Interviewer: The target is a secreted protein/lipoprotein from Streptomyces.

Target sequence: MDPTERAKTDAIGVYNAYWQQMQLAYAKASTDGTDIRKYAVSPVLNGVEDEMKNLRSAHRIVVGQVGVGNPTVTSIALNQKVPSASISSCLDIGHWDMVDQATKKKVALPPERRTKYVTLATVERWPDGWKVIKDDPQDRPC

Starting binder: MDELEKNKRLFKFFISDPKKIREVFKKFKERYEKENKKGKLSEKKIEKLLKETAEEYGVKDFESALNMLKVIFADIIEENQ

Predicted starting complex, target first:
Amino acid sequence: MDPTERAKTDAIGVYNAYWQQMQLAYAKASTDGTDIRKYAVSPVLNGVEDEMKNLRSAHRIVVGQVGVGNPTVTSIALNQKVPSASISSCLDIGHWDMVDQATKKKVALPPERRTKYVTLATVERWPDGWKVIKDDPQDRPC
Amino acid sequence: MDELEKNKRLFKFFISDPKKIREVFKKFKERYEKENKKGKLSEKKIEKLLKETAEEYGVKDFESALNMLKVIFADIIEENQ
């Protein structure tokens, strides 16, 4: 496999693993006991921790599944001190439900809400593997 | 504004067109701060203020607007407890 294509494959693999850990974290409103720090670092990790705090304060969790649609490397720069890549994907949150932590009752959400949207991620290759460093939801449907 | 930027992913649970709801929460925060300077607001009054502000912008579902407040602006809610 071409080294650039191997790098793209590895970056996408880490991005998918990051979303698996995100689902685990959201399901208990905590990153404790997840492997998210294996696949993500600040600033995105700080953002995730802030989101967990907000969910805990509101006594909410998010359960179900996130669809990570067609993750695609849109740019990759391997010839720099810290190699990096950009990944675009169509995130589907239509089966990812916010519920009350105690009762598991679904939180009322607007019926017209968009459940599929583009998100843009930045990943970097660190000595121990690729890391998601940014994940930026867009106001763009898919 | 700062809370909306910090909570973009959580925000996506609540709204498909973020411009309108950003204006609702921006206006709500302005009104909350103005009223809070006049005296402490009860949780009931805070919820009423959000409901009235959301209705001005055509937001039909008060329960959803309240749920957004509780999650997106948890710091405001905690500071008034």

Designer: Every structure and outcome here is a computed prediction rather than a measurement.

Interviewer: Does I15N improve predicted binding, or is it a liability?

Designer: It improves it greatly. The binder's loop isoleucine only grazes target R113 and R114, whereas with asparagine the loop forms a backbone-to-backbone hydrogen bond with R114. Binder F14 also gains packing on target P110. A small polar residue may help the loop settle. This design becomes the incumbent.

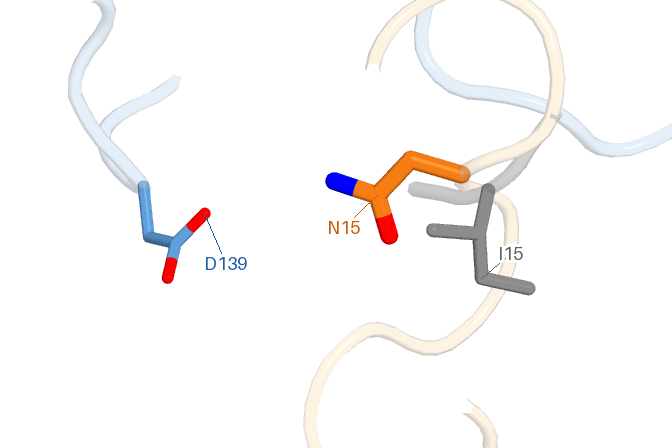
I15N near target D139, with the old side chain gray, the new one orange and target residues blue. The close-ups each come from a single predicted structure, whose polar contacts are dashed; a bond that most other predictions lack is treated as absent in the text.

Interviewer: Evaluate R9L: better binder, worse, or equivalent?

Designer: Far worse, by prediction. In the binder's second helix, R9 forms salt bridges with target E51 and D135 and packs on M22 and P137. Leucine packs on target Y26, E51 and L55 instead, and the pose shifts. It probably lacks the reach and polar tip to hold the original site.

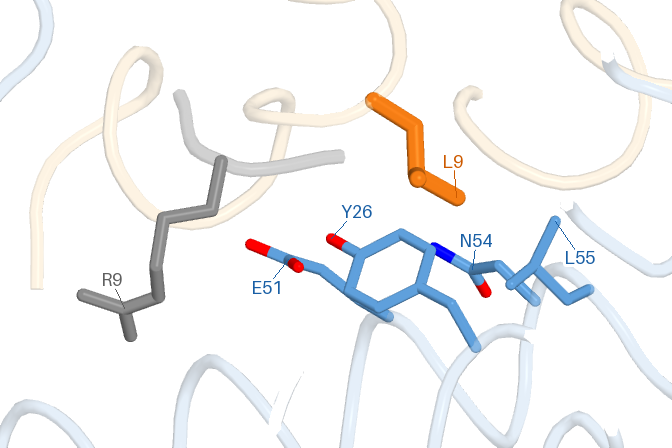
R9L with target Y26, E51, N54 and L55, the old binder laid onto the new pose.

Interviewer: What's the predicted effect of K8H?

Designer: Strongly negative. Histidine keeps lysine's packing on target P137, but its hydrogen bond moves from that residue's backbone to D135's. The binder also loses N15's bond to target R114 and R22's salt bridge to target D139, so the ring may unsettle contacts well beyond its own.

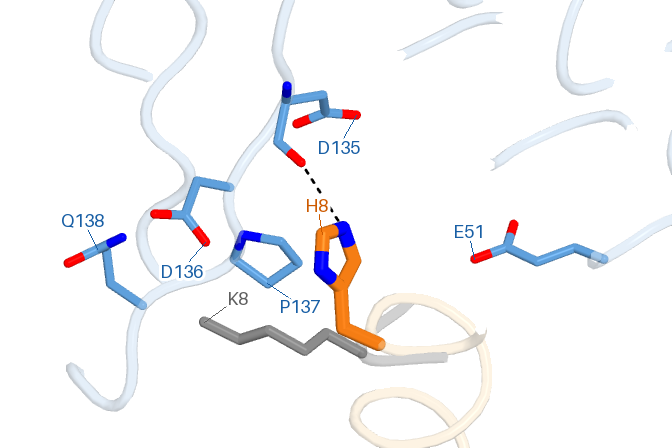
K8H with target E51 and D135 through Q138.

Interviewer: Does N15W reduce predicted affinity?

Designer: Yes, it seems to decrease. Tryptophan keeps the backbone bond to target R114 and adds packing on R114, Y117, D139, R140 and P141. Those contacts don't explain the decline, though both hydrophobic residues seen here trail asparagine. The incumbent keeps N15.

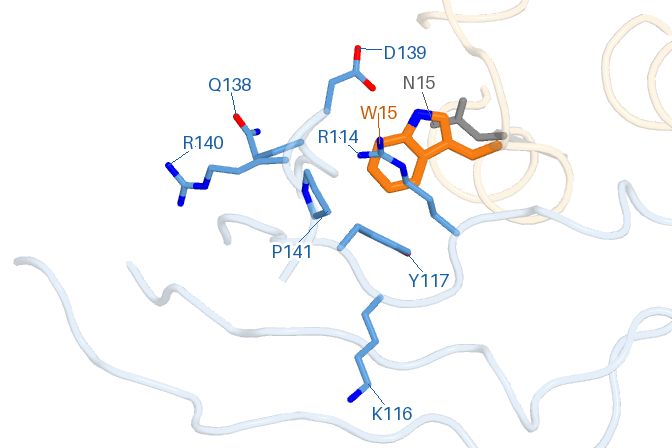
N15W with target R114, Y117 and D139 through P141.

Interviewer: Is F14V an improvement or a liability?

Designer: A predicted liability. At the end of the binder's second helix, phenylalanine packs on target M98, L109 and P110, while valine reaches only P110. Binder M68 and V71 pick up contacts, but these apparently cannot replace a broad ring lying across a hydrophobic patch.

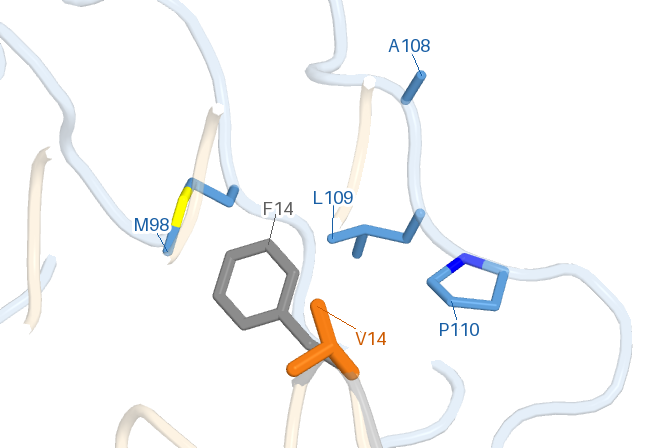
F14V with target M98, A108, L109 and P110.

Interviewer: How does S64L compare with the incumbent?

Designer: It's modelled as a worse binder. Serine, in the binder's fifth helix, hydrogen-bonds to the backbone of target A108 and packs on L109 and P110. Leucine retains only P110, and binder R22 loses its salt bridge. A small residue probably fits closer to this target loop.

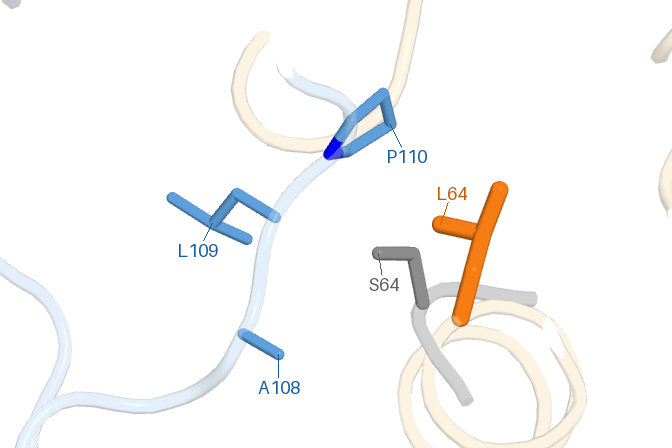
S64L with target A108, L109 and P110.

Interviewer: What is A74W expected to do to binding?

Designer: Hurt. Alanine, in the binder's sixth helix, rests on target N54, but tryptophan finds no lasting contact. Binder F13 also loses its packing on target I93. The large ring may simply not fit against the target's helix.

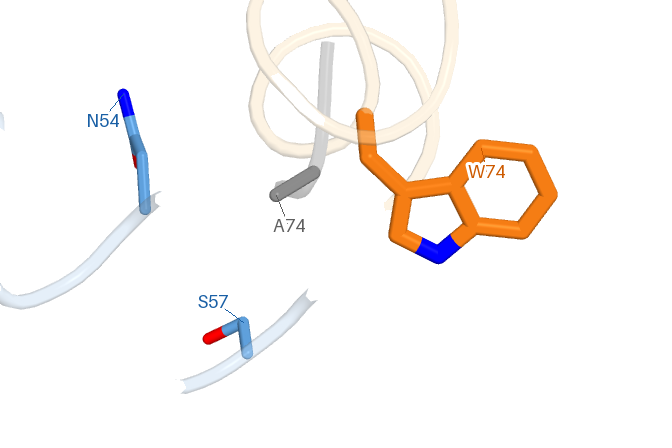
A74W with target N54 and S57.

Interviewer: Does R9Y lower affinity for the target?

Designer: No, predicted affinity rises. Arginine's salt bridges go, but tyrosine keeps the packing on target M22 and P137, adds W19, L91 and D135, and hydrogen-bonds to T119 and D135. The backbone of binder residues 8 to 10 now bonds to target E51. The site seems to suit a long side chain with a polar tip, especially an aromatic one. R9Y joins I15N in the incumbent.

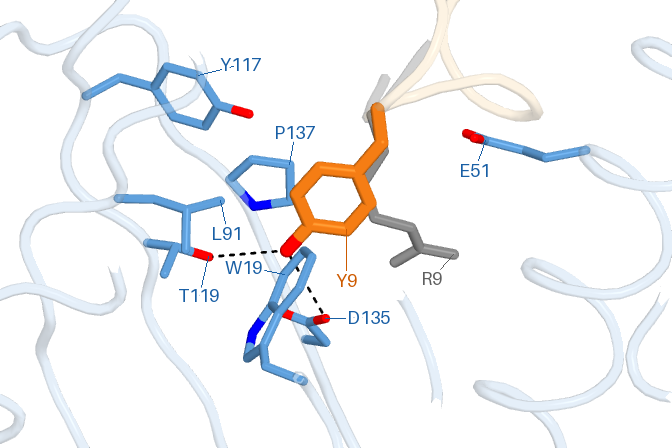
R9Y with target W19, E51, L91, T119, D135 and P137.

Interviewer: Does F14I+E63A help binding or hinder it?

Designer: It's predicted to hinder it badly. Isoleucine loses phenylalanine's contacts with target M98 and L109, keeping only P110, as valine did. In the fifth helix, alanine gives up glutamate's packing on target A108, and binder N67 loses its bond to that residue's backbone. Losing the ring probably contributes, but the two effects can't be separated.

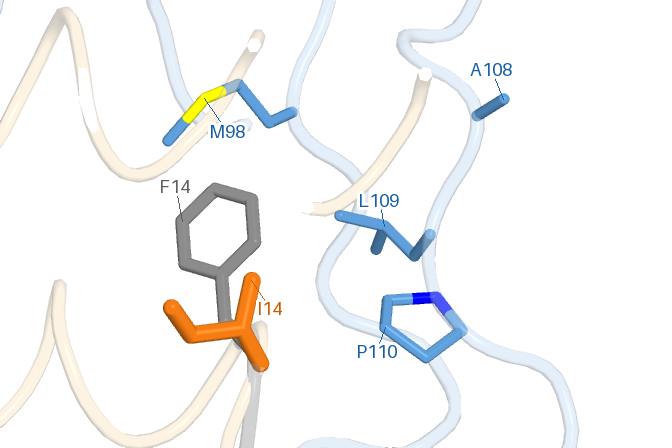
F14I with target M98, A108, L109 and P110.

Interviewer: Evaluate S64H: better, worse, or equivalent?

Designer: Worse, in the prediction. Histidine keeps serine's packing on target L109 and P110, adds A108 and hydrogen-bonds to L109's backbone, while binder V71 loses target L55. The local gains don't account for the result, but both larger replacements trail serine, which suggests limited room.

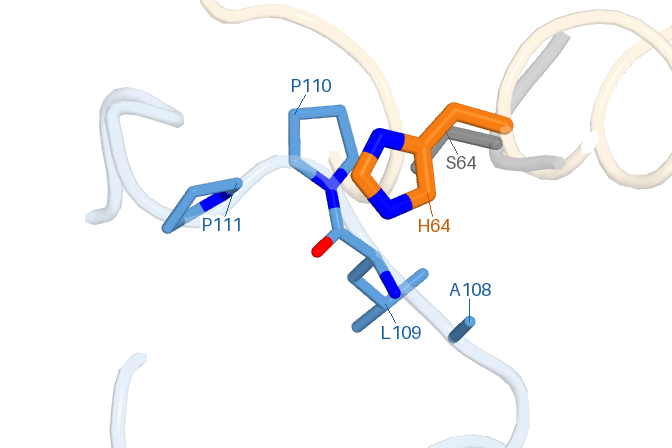
S64H with target A108 through P111.

Interviewer: What's the effect of F13M+A74P?

Designer: Positive, as computed. In the second helix, methionine keeps phenylalanine's packing on target V62, W96, M98 and L109 and adds D97. Proline packs on target N54 and S57, which alanine hardly reaches in the incumbent. Binder Y9 loses its bond to target T119. A flexible chain and a compact ring may each fit more snugly, but neither can take the credit alone. Both enter the incumbent.

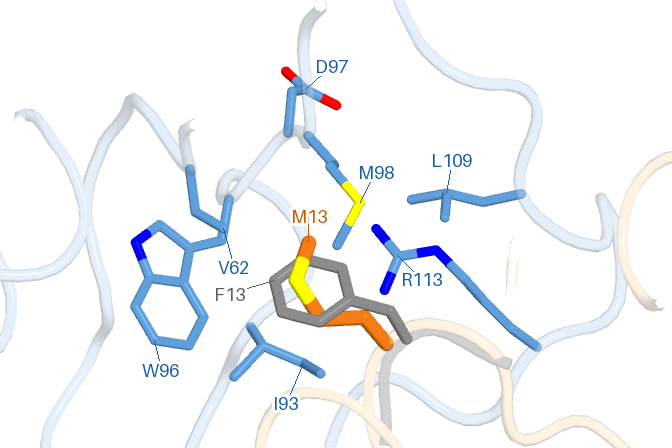
F13M with target V62, W96, D97, M98 and L109.

Interviewer: Does K6L+F14Q reduce affinity?

Designer: Yes, predicted affinity falls sharply, and no reliable pose emerges. K6, in the binder's first helix, only brushes target G47, D50 and E51, while F14 covers target M98, L109 and P110. I suspect the polar glutamine on that hydrophobic patch, though removing a lysine near acidic residues could also matter.

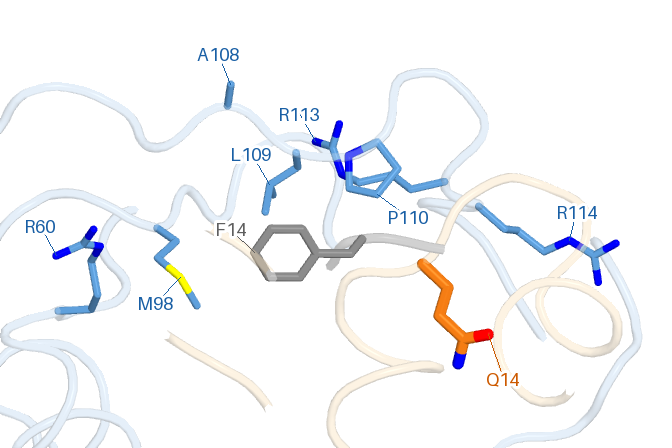
F14Q with target M98, L109, P110 and nearby residues.

Interviewer: Is K12Q+M13L an improvement or a liability?

Designer: Neither; it's predicted to be about neutral. In the second helix, glutamine keeps lysine's packing on target Y117 and P137 but loses the D139 salt bridge and the bond to Q138's backbone. Leucine keeps target V62, W96 and L109, dropping methionine's D97 and M98. A new salt bridge from binder K8 to target D136 may compensate. The incumbent stays.

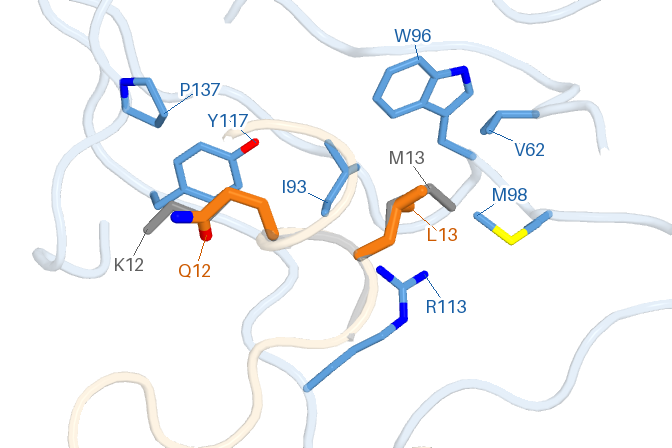
K12Q+M13L with target V62, W96, M98, Y117 and P137.

Interviewer: How would you rate Y9E+L10Q?

Designer: A far worse binder in the model, with a shifted pose. Glutamate holds none of tyrosine's contacts, and its charge is probably unwelcome near target E51 and D135. Glutamine trades leucine's packing on target E51 and L55 for packing and a hydrogen bond with D50. Either mutation could dislodge the helix.

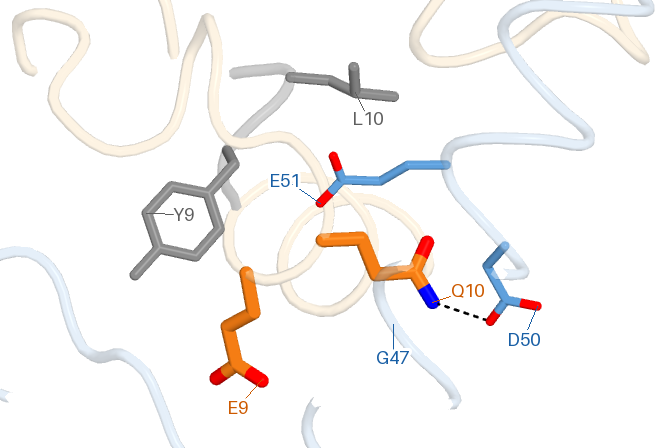
Y9E+L10Q with target G47, D50 and E51, the old binder laid onto the new pose.

Interviewer: What does K70Q+E78S do to predicted binding?

Designer: It's roughly neutral. Lysine, in the fifth helix, scarcely meets target A58 and R60, while glutamine hydrogen-bonds to R60. In the sixth helix, glutamate's faint contact with target S57 disappears with serine. Both positions look peripheral, and the incumbent is unchanged.

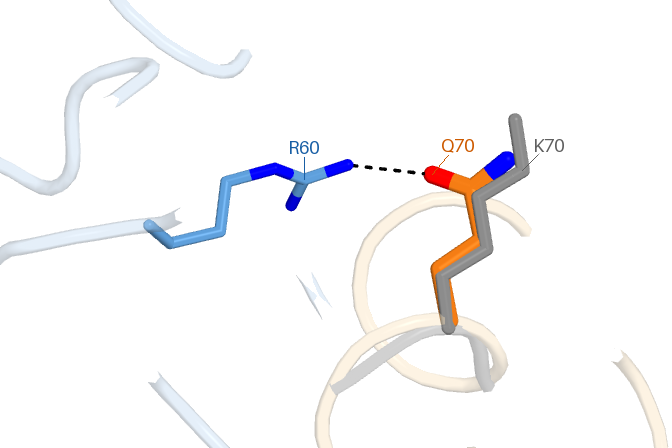
K70Q with target R60.

Interviewer: Does L10Y reduce affinity?

Designer: Yes, the predicted drop is large, and the binder has no dependable pose. Leucine packs on target E51 and L55, with its backbone bonded to E51. Tyrosine may be too bulky or too polar for that spot, though without a pose this is only an inference.

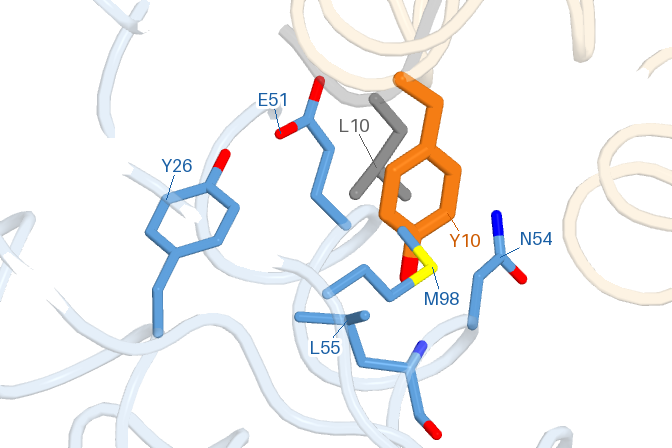
L10Y with target Y26, E51, N54, L55 and M98.

Interviewer: Which design comes out best?

Designer: The one carrying R9Y+F13M+I15N+A74P. It is predicted to bind far better than the start, with a confidently modelled interface.

Final binder: MDELEKNKYLFKMFNSDPKKIREVFKKFKERYEKENKKGKLSEKKIEKLLKETAEEYGVKDFESALNMLKVIFPDIIEENQ

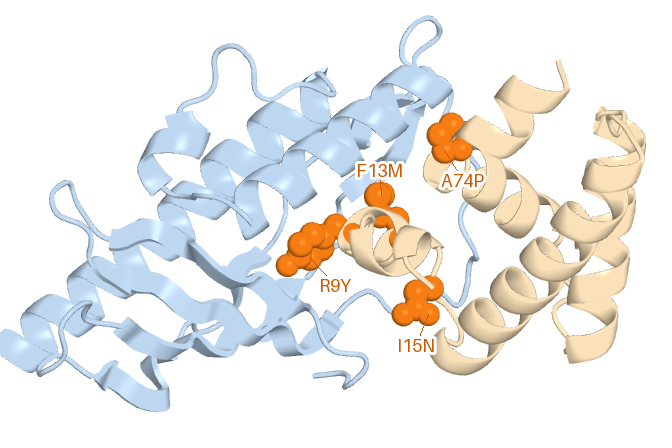
The final complex, with the target pale blue, the binder pale orange and side chains that differ from the start as orange spheres.

Interviewer: What does this target want from a binder?

Designer: The predictions favor an interface built around the binder's second helix. They prefer tyrosine at 9, packed among target W19, M22, L91 and P137 and bonded to D135. They keep lysine at 8, leucine at 10 against target L55, and phenylalanine at 14 across target M98, L109 and P110. Position 13 takes a hydrophobic chain such as methionine against target V62 and W96.

Around that core, they favor asparagine at binder position 15, with its backbone bonded to target R114, small serine at 64 and a compact residue at 74. Positions 12, 70 and 78 look more tolerant, though they change only in pairs of mutations.

They disfavor histidine at 8, short aliphatic or acidic chains at 9, replacing L10 or F14, and bulk at 15, 64 or 74, even where that bulk adds contacts.